The target was an HxlR family transcriptional regulator from Actinomycetes.

Target sequence: MRDPVRRAMEICPIEVGVAVAGGDWKMTTVSKLAPGPLRFGELQREVGPVSAKTLTRQLRALETDGVVIRTVYAEVPPRVTYELTEAGMALADIADQLGSWGKKYVGDPADSELRSG

Starting binder: DDDDDEDDEEDEEEEAEEDAEEGKKRESPIIRWLLRFKKVIKKLIKRAKKMKNSDASKQAIKDLRKILKKAEEIIKKAKRRLRKRRRKDD

Computed backbone of the complex, before any changes:
Amino acid sequence: MRDPVRRAMEICPIEVGVAVAGGDWKMTTVSKLAPGPLRFGELQREVGPVSAKTLTRQLRALETDGVVIRTVYAEVPPRVTYELTEAGMALADIADQLGSWGKKYVGDPADSELRSG
Amino acid sequence: DDDDDEDDEEDEEEEAEEDAEEGKKRESPIIRWLLRFKKVIKKLIKRAKKMKNSDASKQAIKDLRKILKKAEEIIKKAKRRLRKRRRKDD
């Protein structure tokens, strides 16, 4: 338990680098938005076992920091999507490189060949 | 891409001085985020250096330094843009 880096490495490679910085999961959210916009439910499924309250809090912080933009489409009911700003894409690039680093050196022992890549 | 991208240590010193000169991290939240990544990467490099000196640990450090350099370049560009805007407004 005294090795948060090792424990994070077993959970998610991209969170390896962020776990050392504070142990929060914000960068997982950023990484999942890098391919393109997602609705809240889609994002929640991509991030994993995160509560809706926690994800909402993370998205608000990311929006306030200019990393994420929330778009409300005037539909009935309204459709809301989240996507990275240009600055958020720069952060995602760094996070992606850290995640790739974690996969390469921490080990995706058996399943790295499934879809990585 | 053939070279290690390990160049000036002075970039790190220069960045630290610009950080102190800025003083107000609130005006650029993106720089604040990138500085956090930089600190994380530096900690990972320290950890990798404490491991046995092996080809894998050397390569892991090399790859981390490339990521660190990219982050530093983005920070430097963002700070330079902010400084130019302030001087023009004077």
């Amino acid at each position: 338990m005294r090795d948060p880096v090792r424990r994070a490495m077993e959970i998610c490679p991209i969170e390896v680098g962020v776990a050392v910085a504070g142990g929060d999961w914000k960068m997982t959210t950023v990484s999942k938005l890098a391919p393109g916009p997602l609705r809240f439910g889609e994002l929640q499924r991509e991030v994993g076992p995160v509560s809706a309250k926690t994800l909402t809090r993370q998205l608000r912080a990311l929006e306030t920091d200019g990393v994420v933009i929330r778009t409300v489409y005037a539909e009935v009911p309204p459709r809301v999507t989240y996507e990275l700003t240009e600055a958020g894409m720069a952060l995602a690039d760094i996070a992606d490189q850290l995640g790739s680093w974690g996969k390469k050196y921490v080990g995706d022992p058996a399943d790295s060949e499934l879809r990585s890549g | 891409d053939d070279d290690d991208d390990e160049d000036d240590e002075e970039d790190e010193e220069e960045e630290a001085e610009e950080d102190a000169e800025e003083g107000k991290k609130r005006e650029s939240p993106i720089i604040r985020w990138l500085l956090r990544f930089k600190k994380v990467i530096k900690k990972l490099i320290k950890r990798a250096k404490k491991m046995k000196n092996s080809d894998a640990s050397k390569q892991a450090i090399k790859d981390l330094r490339k990521i660190l350099k990219k982050a530093e370049e983005i920070i430097k560009k963002a700070k330079r843009r902010l400084r130019k805007r302030r001087r023009k407004d004077d």

All structures and binding effects described here were predicted by computer, and none was measured in a laboratory.

The first step was A60→I, in the binder's third helix, where alanine lay against the target's W101 and Y105 and made a backbone hydrogen bond to W101. Predicted affinity fell sharply. The model found no reliable bound arrangement, probably because a branched side chain could not fit so near those rings.

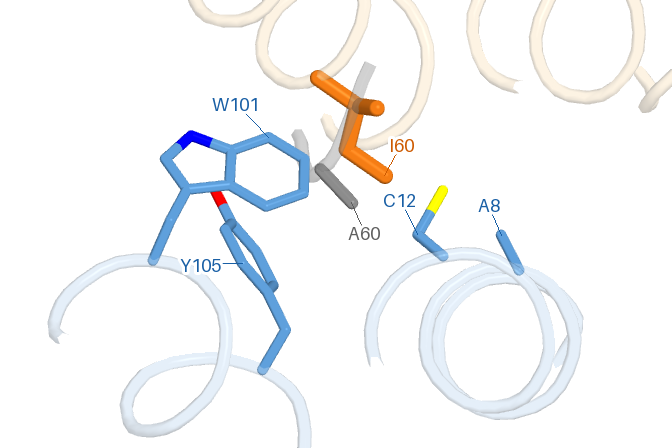
A60→I near target W101 and Y105, with the old side chain gray, the new one orange and target residues blue. These views use one predicted model apiece and draw its polar contacts as dashes; the text goes by what most predictions agree on, which may be fewer bonds.

Further along that helix, I74→M replaced an isoleucine touching target I94. The modelled interaction held steady. Methionine reached target A90 as well, to no evident benefit, so the parent sequence, the best design so far, stayed as it was.

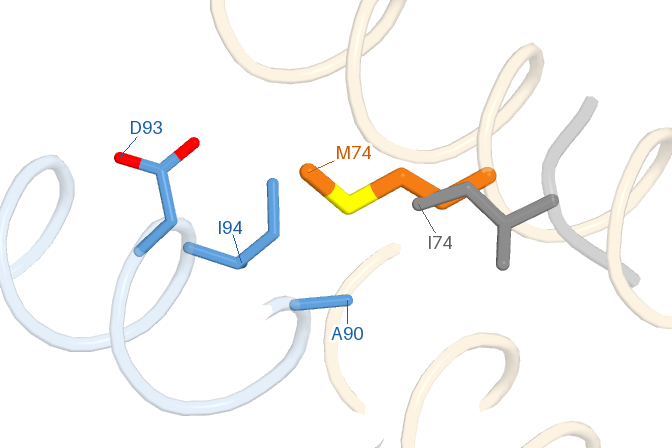
I74→M with target A90, D93 and I94.

R32→N, in the second helix, changed an arginine with no lasting target contact. Predicted affinity hardly moved. Asparagine found no partner either, and new contacts elsewhere, with target V20 and V67, did not earn it a place.

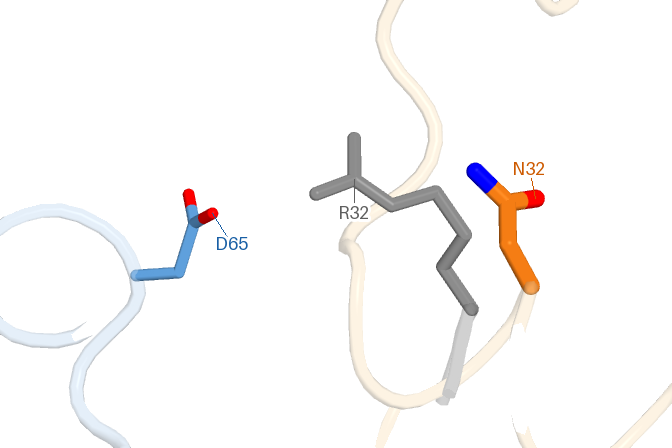
R32→N near target D65.

With A60→G, the alanine against target W101 and Y105 lost its methyl group. The design was less likely to bind, by the model, and had no dependable pose. Glycine offers less surface and destabilizes helices; together with the isoleucine result, this suggested that alanine was a close fit.

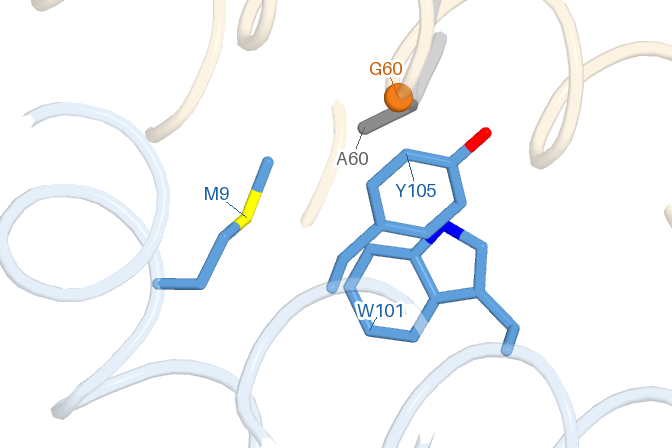
A60→G with target M9, W101 and Y105.

Next came I67→Q, at a third-helix residue resting on target Q97 and L98. The modelled interaction became much weaker. No convincing complex emerged, plausibly because a polar amide is costly to bury against leucine.

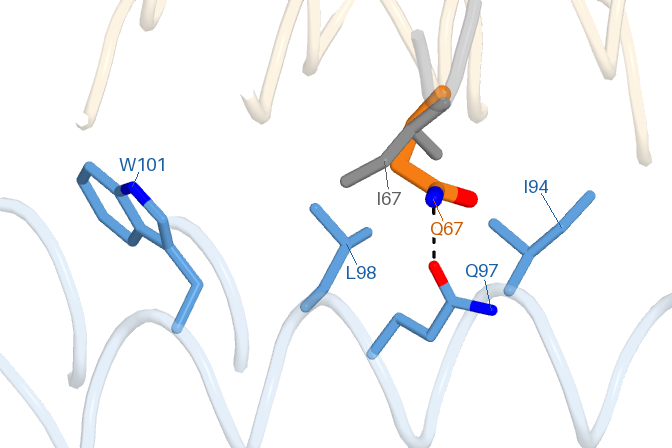
I67→Q among target I94, Q97, L98 and W101.

The mutation A78→Y enlarged a third-helix alanine that had no steady hold on the target. Predicted affinity rose. The ring reached target A87, apparently spanning a gap too wide for a methyl group, and Y78 joined the parent sequence.

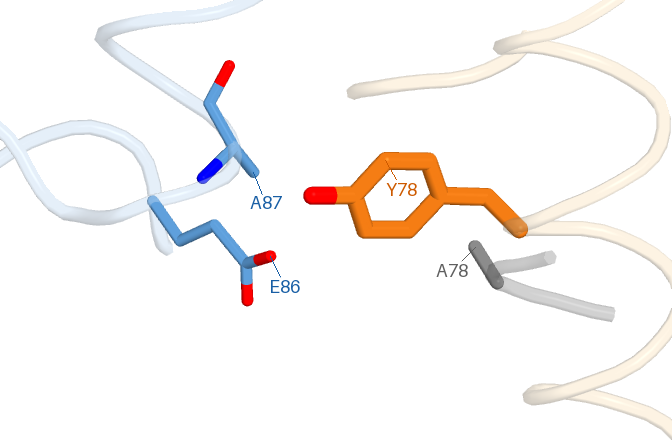
A78→Y beside target E86 and A87.

In the second helix, A48→T altered a residue that only grazed target M9. The design was about as likely to bind, by the model, and was set aside. Threonine just brushed target W101, suggesting a peripheral position, although some contacts shifted elsewhere.

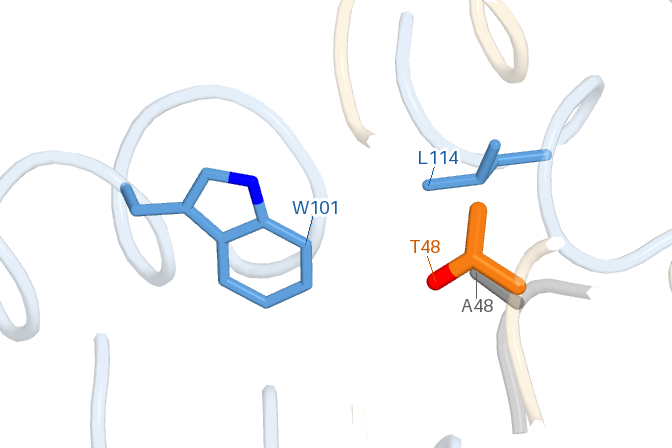
A48→T near target W101 and L114, with the old binder overlaid on the new pose.

I67→H revisited the isoleucine lying against target Q97. Predicted affinity dropped steeply. As with glutamine, the model could not place the binder with confidence, so this site seemed to need a nonpolar side chain.

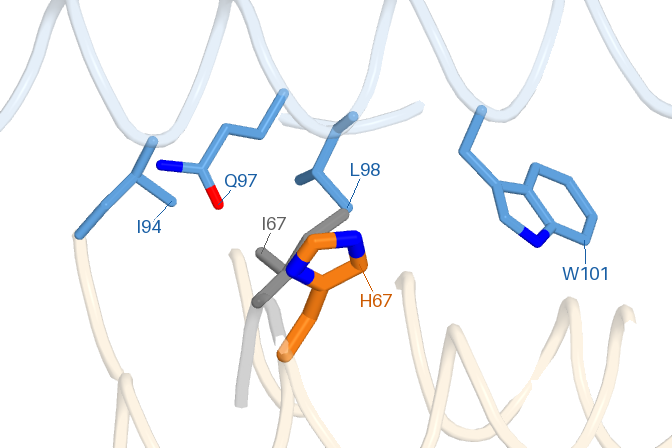
I67→H among target I94, Q97, L98 and W101.

The following step, W33→Y, exchanged a second-helix tryptophan that touched target K26, M27 and L91. The modelled interaction got stronger, and the mutation was kept. Tyrosine retained M27 and L91, gave up K26, and met V67 and D65, hydrogen bonding to the latter. Tryptophan had made that bond only in some models, so the hydroxyl may have been better placed for it.

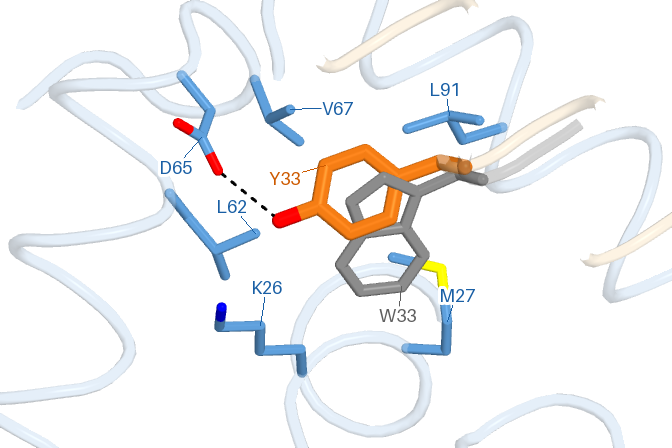
W33→Y with target K26, M27, D65, V67 and L91.

One turn along, F37→L trimmed a ring nestled among target M27, L91, I94, A95 and L98. Predicted affinity was essentially unchanged. Leucine kept only M27 and I94, while binder A71 picked up I94; the contacts did not fully explain this tolerance. F37 stayed.

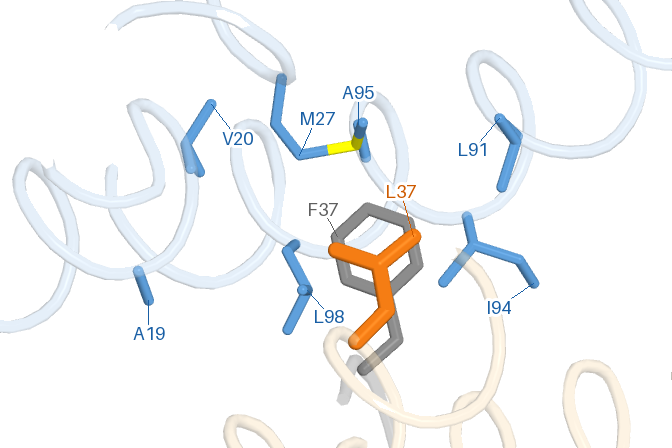
F37→L among target M27, L91, I94, A95 and L98.

I74→Y returned to the isoleucine that now touched target A90 and I94. By the model, this design was more likely to bind. Tyrosine preserved both contacts and added packing and a hydrogen bond to target D93, which lost its salt bridge to binder K70. Since methionine had made no difference, the ring and its polar tip probably supplied the gain. Y74 was carried forward.

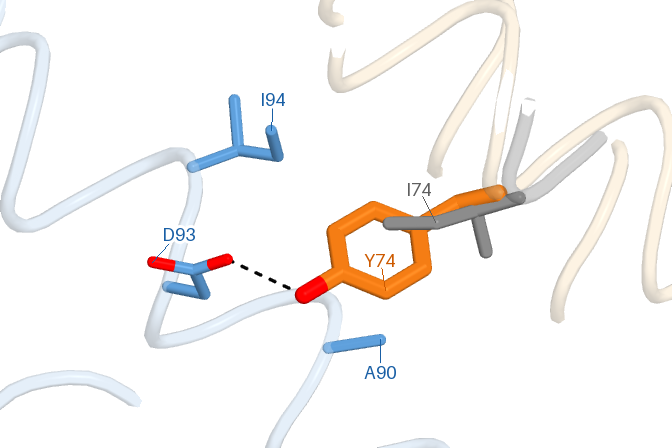
I74→Y with target A90, D93 and I94.

In the first helix, R26→Y replaced an arginine that made no consistent target contact. The modelled interaction was no stronger or weaker. Tyrosine also remained out of reach, presumably leaving its ring nothing to offer, and was dropped.

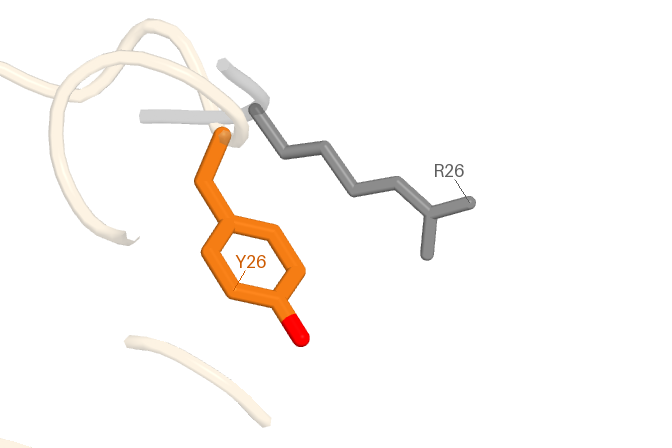
R26→Y, with no target residue near enough to draw.

K77→Y changed a third-helix lysine that formed a salt bridge with target E86. Predicted affinity stayed level. Tyrosine merely skimmed E86, implying that this charge pair contributed little on its own. The parent sequence kept its lysine.

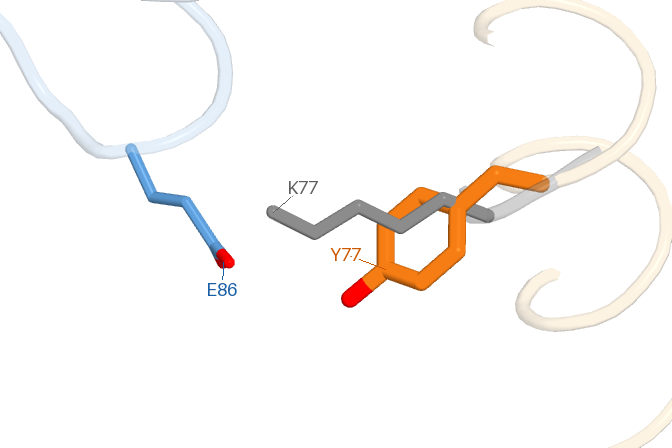
K77→Y beside target E86.

Early in the same helix, Q59→E put a charge on a residue leaning against target Y105. The model rated binding about equally likely. Glutamate, similar in shape, made the same contact and was not adopted.

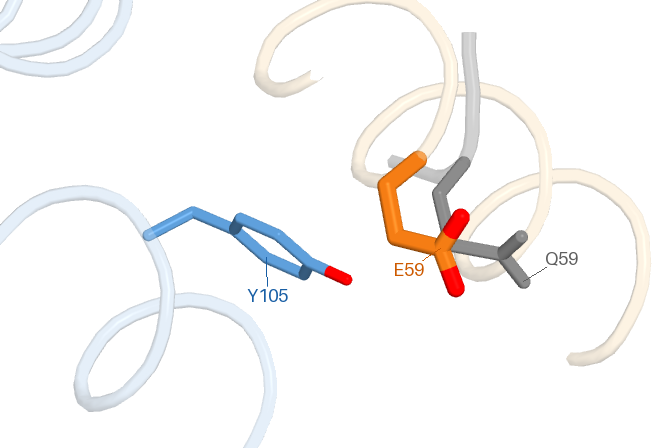
Q59→E beside target Y105.

Y33→W then restored tryptophan where tyrosine touched target M27, V67 and L91 and hydrogen bonded to D65. Predicted affinity fell. The larger ring regained K26 but lost D65 and V67, consistent with tyrosine fitting this spot better, and Y33 remained.

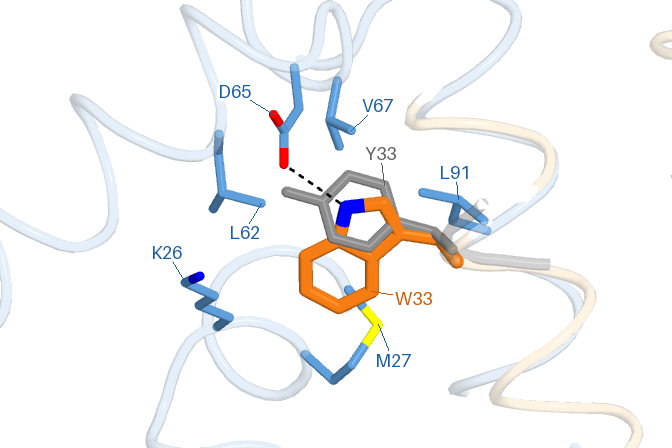
Y33→W with target K26, M27, D65, V67 and L91.

Another first-helix mutation, E14→Y, involved a glutamate with no regular partner on the target. It left the modelled interaction much the same and was discarded. Tyrosine likewise made no lasting contact, though binder I67 gained one with target I94.

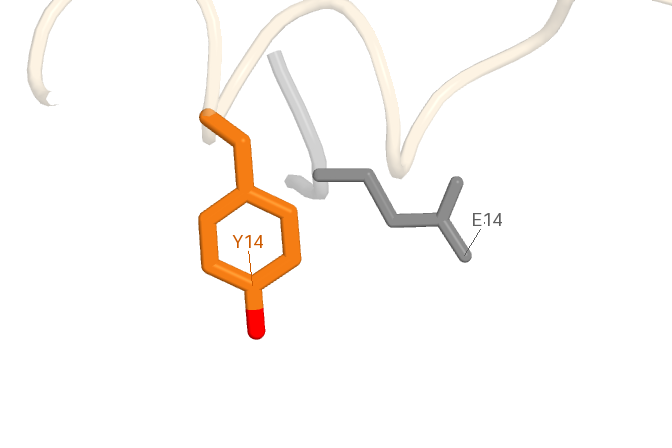
E14→Y, with the old binder overlaid on the new pose and no target residue near enough to draw.

D63→E lengthened a third-helix aspartate that formed a salt bridge with target K104 and both packed against and hydrogen bonded to Y105. Predicted affinity did not shift appreciably. Glutamate preserved all these interactions, so either acid seemed to serve, and aspartate was retained.

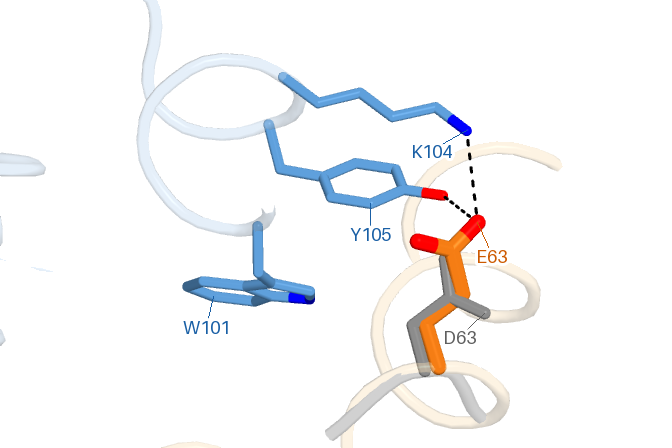
D63→E with target W101, K104 and Y105.

Y33→F removed the hydroxyl from the tyrosine that bonded to target D65 and touched M27, V67 and L91. The modelled interaction weakened, and the mutation was rejected. Phenylalanine still lay against M27, D65 and L91 and picked up K26, but lost V67 and the hydrogen bond. This pointed to the hydroxyl as the source of tyrosine's advantage.

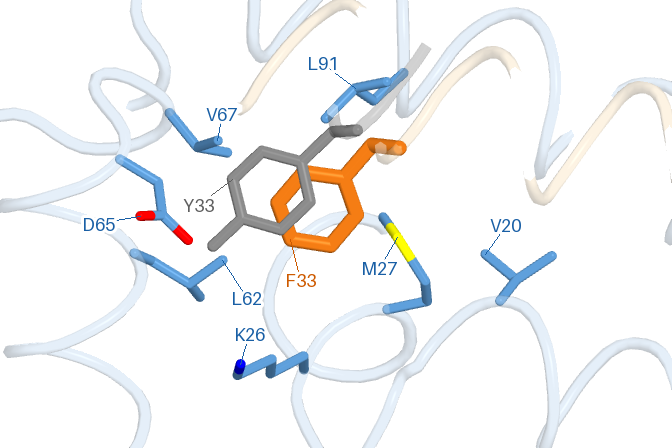
Y33→F with target K26, M27, D65, V67 and L91.

The best design overall combined A78→Y, W33→Y and I74→Y. Its interface was modelled with confidence, and its predicted affinity was far above that of the starting binder.

Final binder: DDDDDEDDEEDEEEEAEEDAEEGKKRESPIIRYLLRFKKVIKKLIKRAKKMKNSDASKQAIKDLRKILKKAEEYIKKYKRRLRKRRRKDD

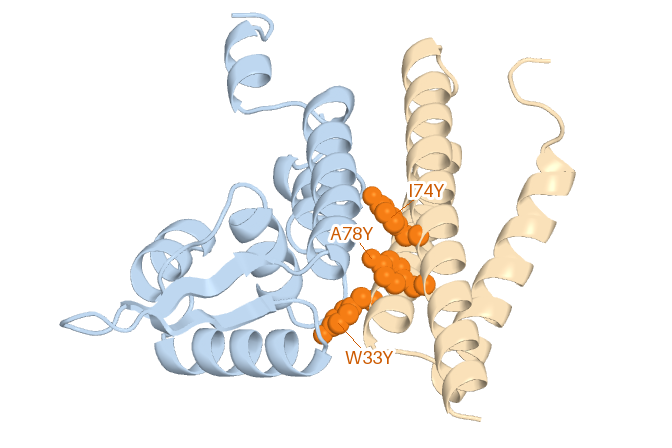
The final complex, with the target pale blue, the binder pale orange and the mutated side chains as orange spheres.

For this target, the predictions favored a nonpolar core supplied by the binder's second and third helices. Position 60 needed alanine's small side chain against target W101 and Y105, and position 67 a hydrophobic one such as isoleucine against Q97 and L98. Position 37 accepted phenylalanine or leucine beside target M27 and I94, and position 63 took either acid opposite K104 and Y105.

The predicted gains came from tyrosines with something to reach: binder positions 33 and 74 paired packing with hydrogen bonds to target D65 and D93, while 78 extended to A87. Tyrosines on the distant first helix, or in place of K77, added nothing. The model argued against bulk or glycine at 60, polar side chains at 67, and trading the tyrosine at 33 for tryptophan or phenylalanine.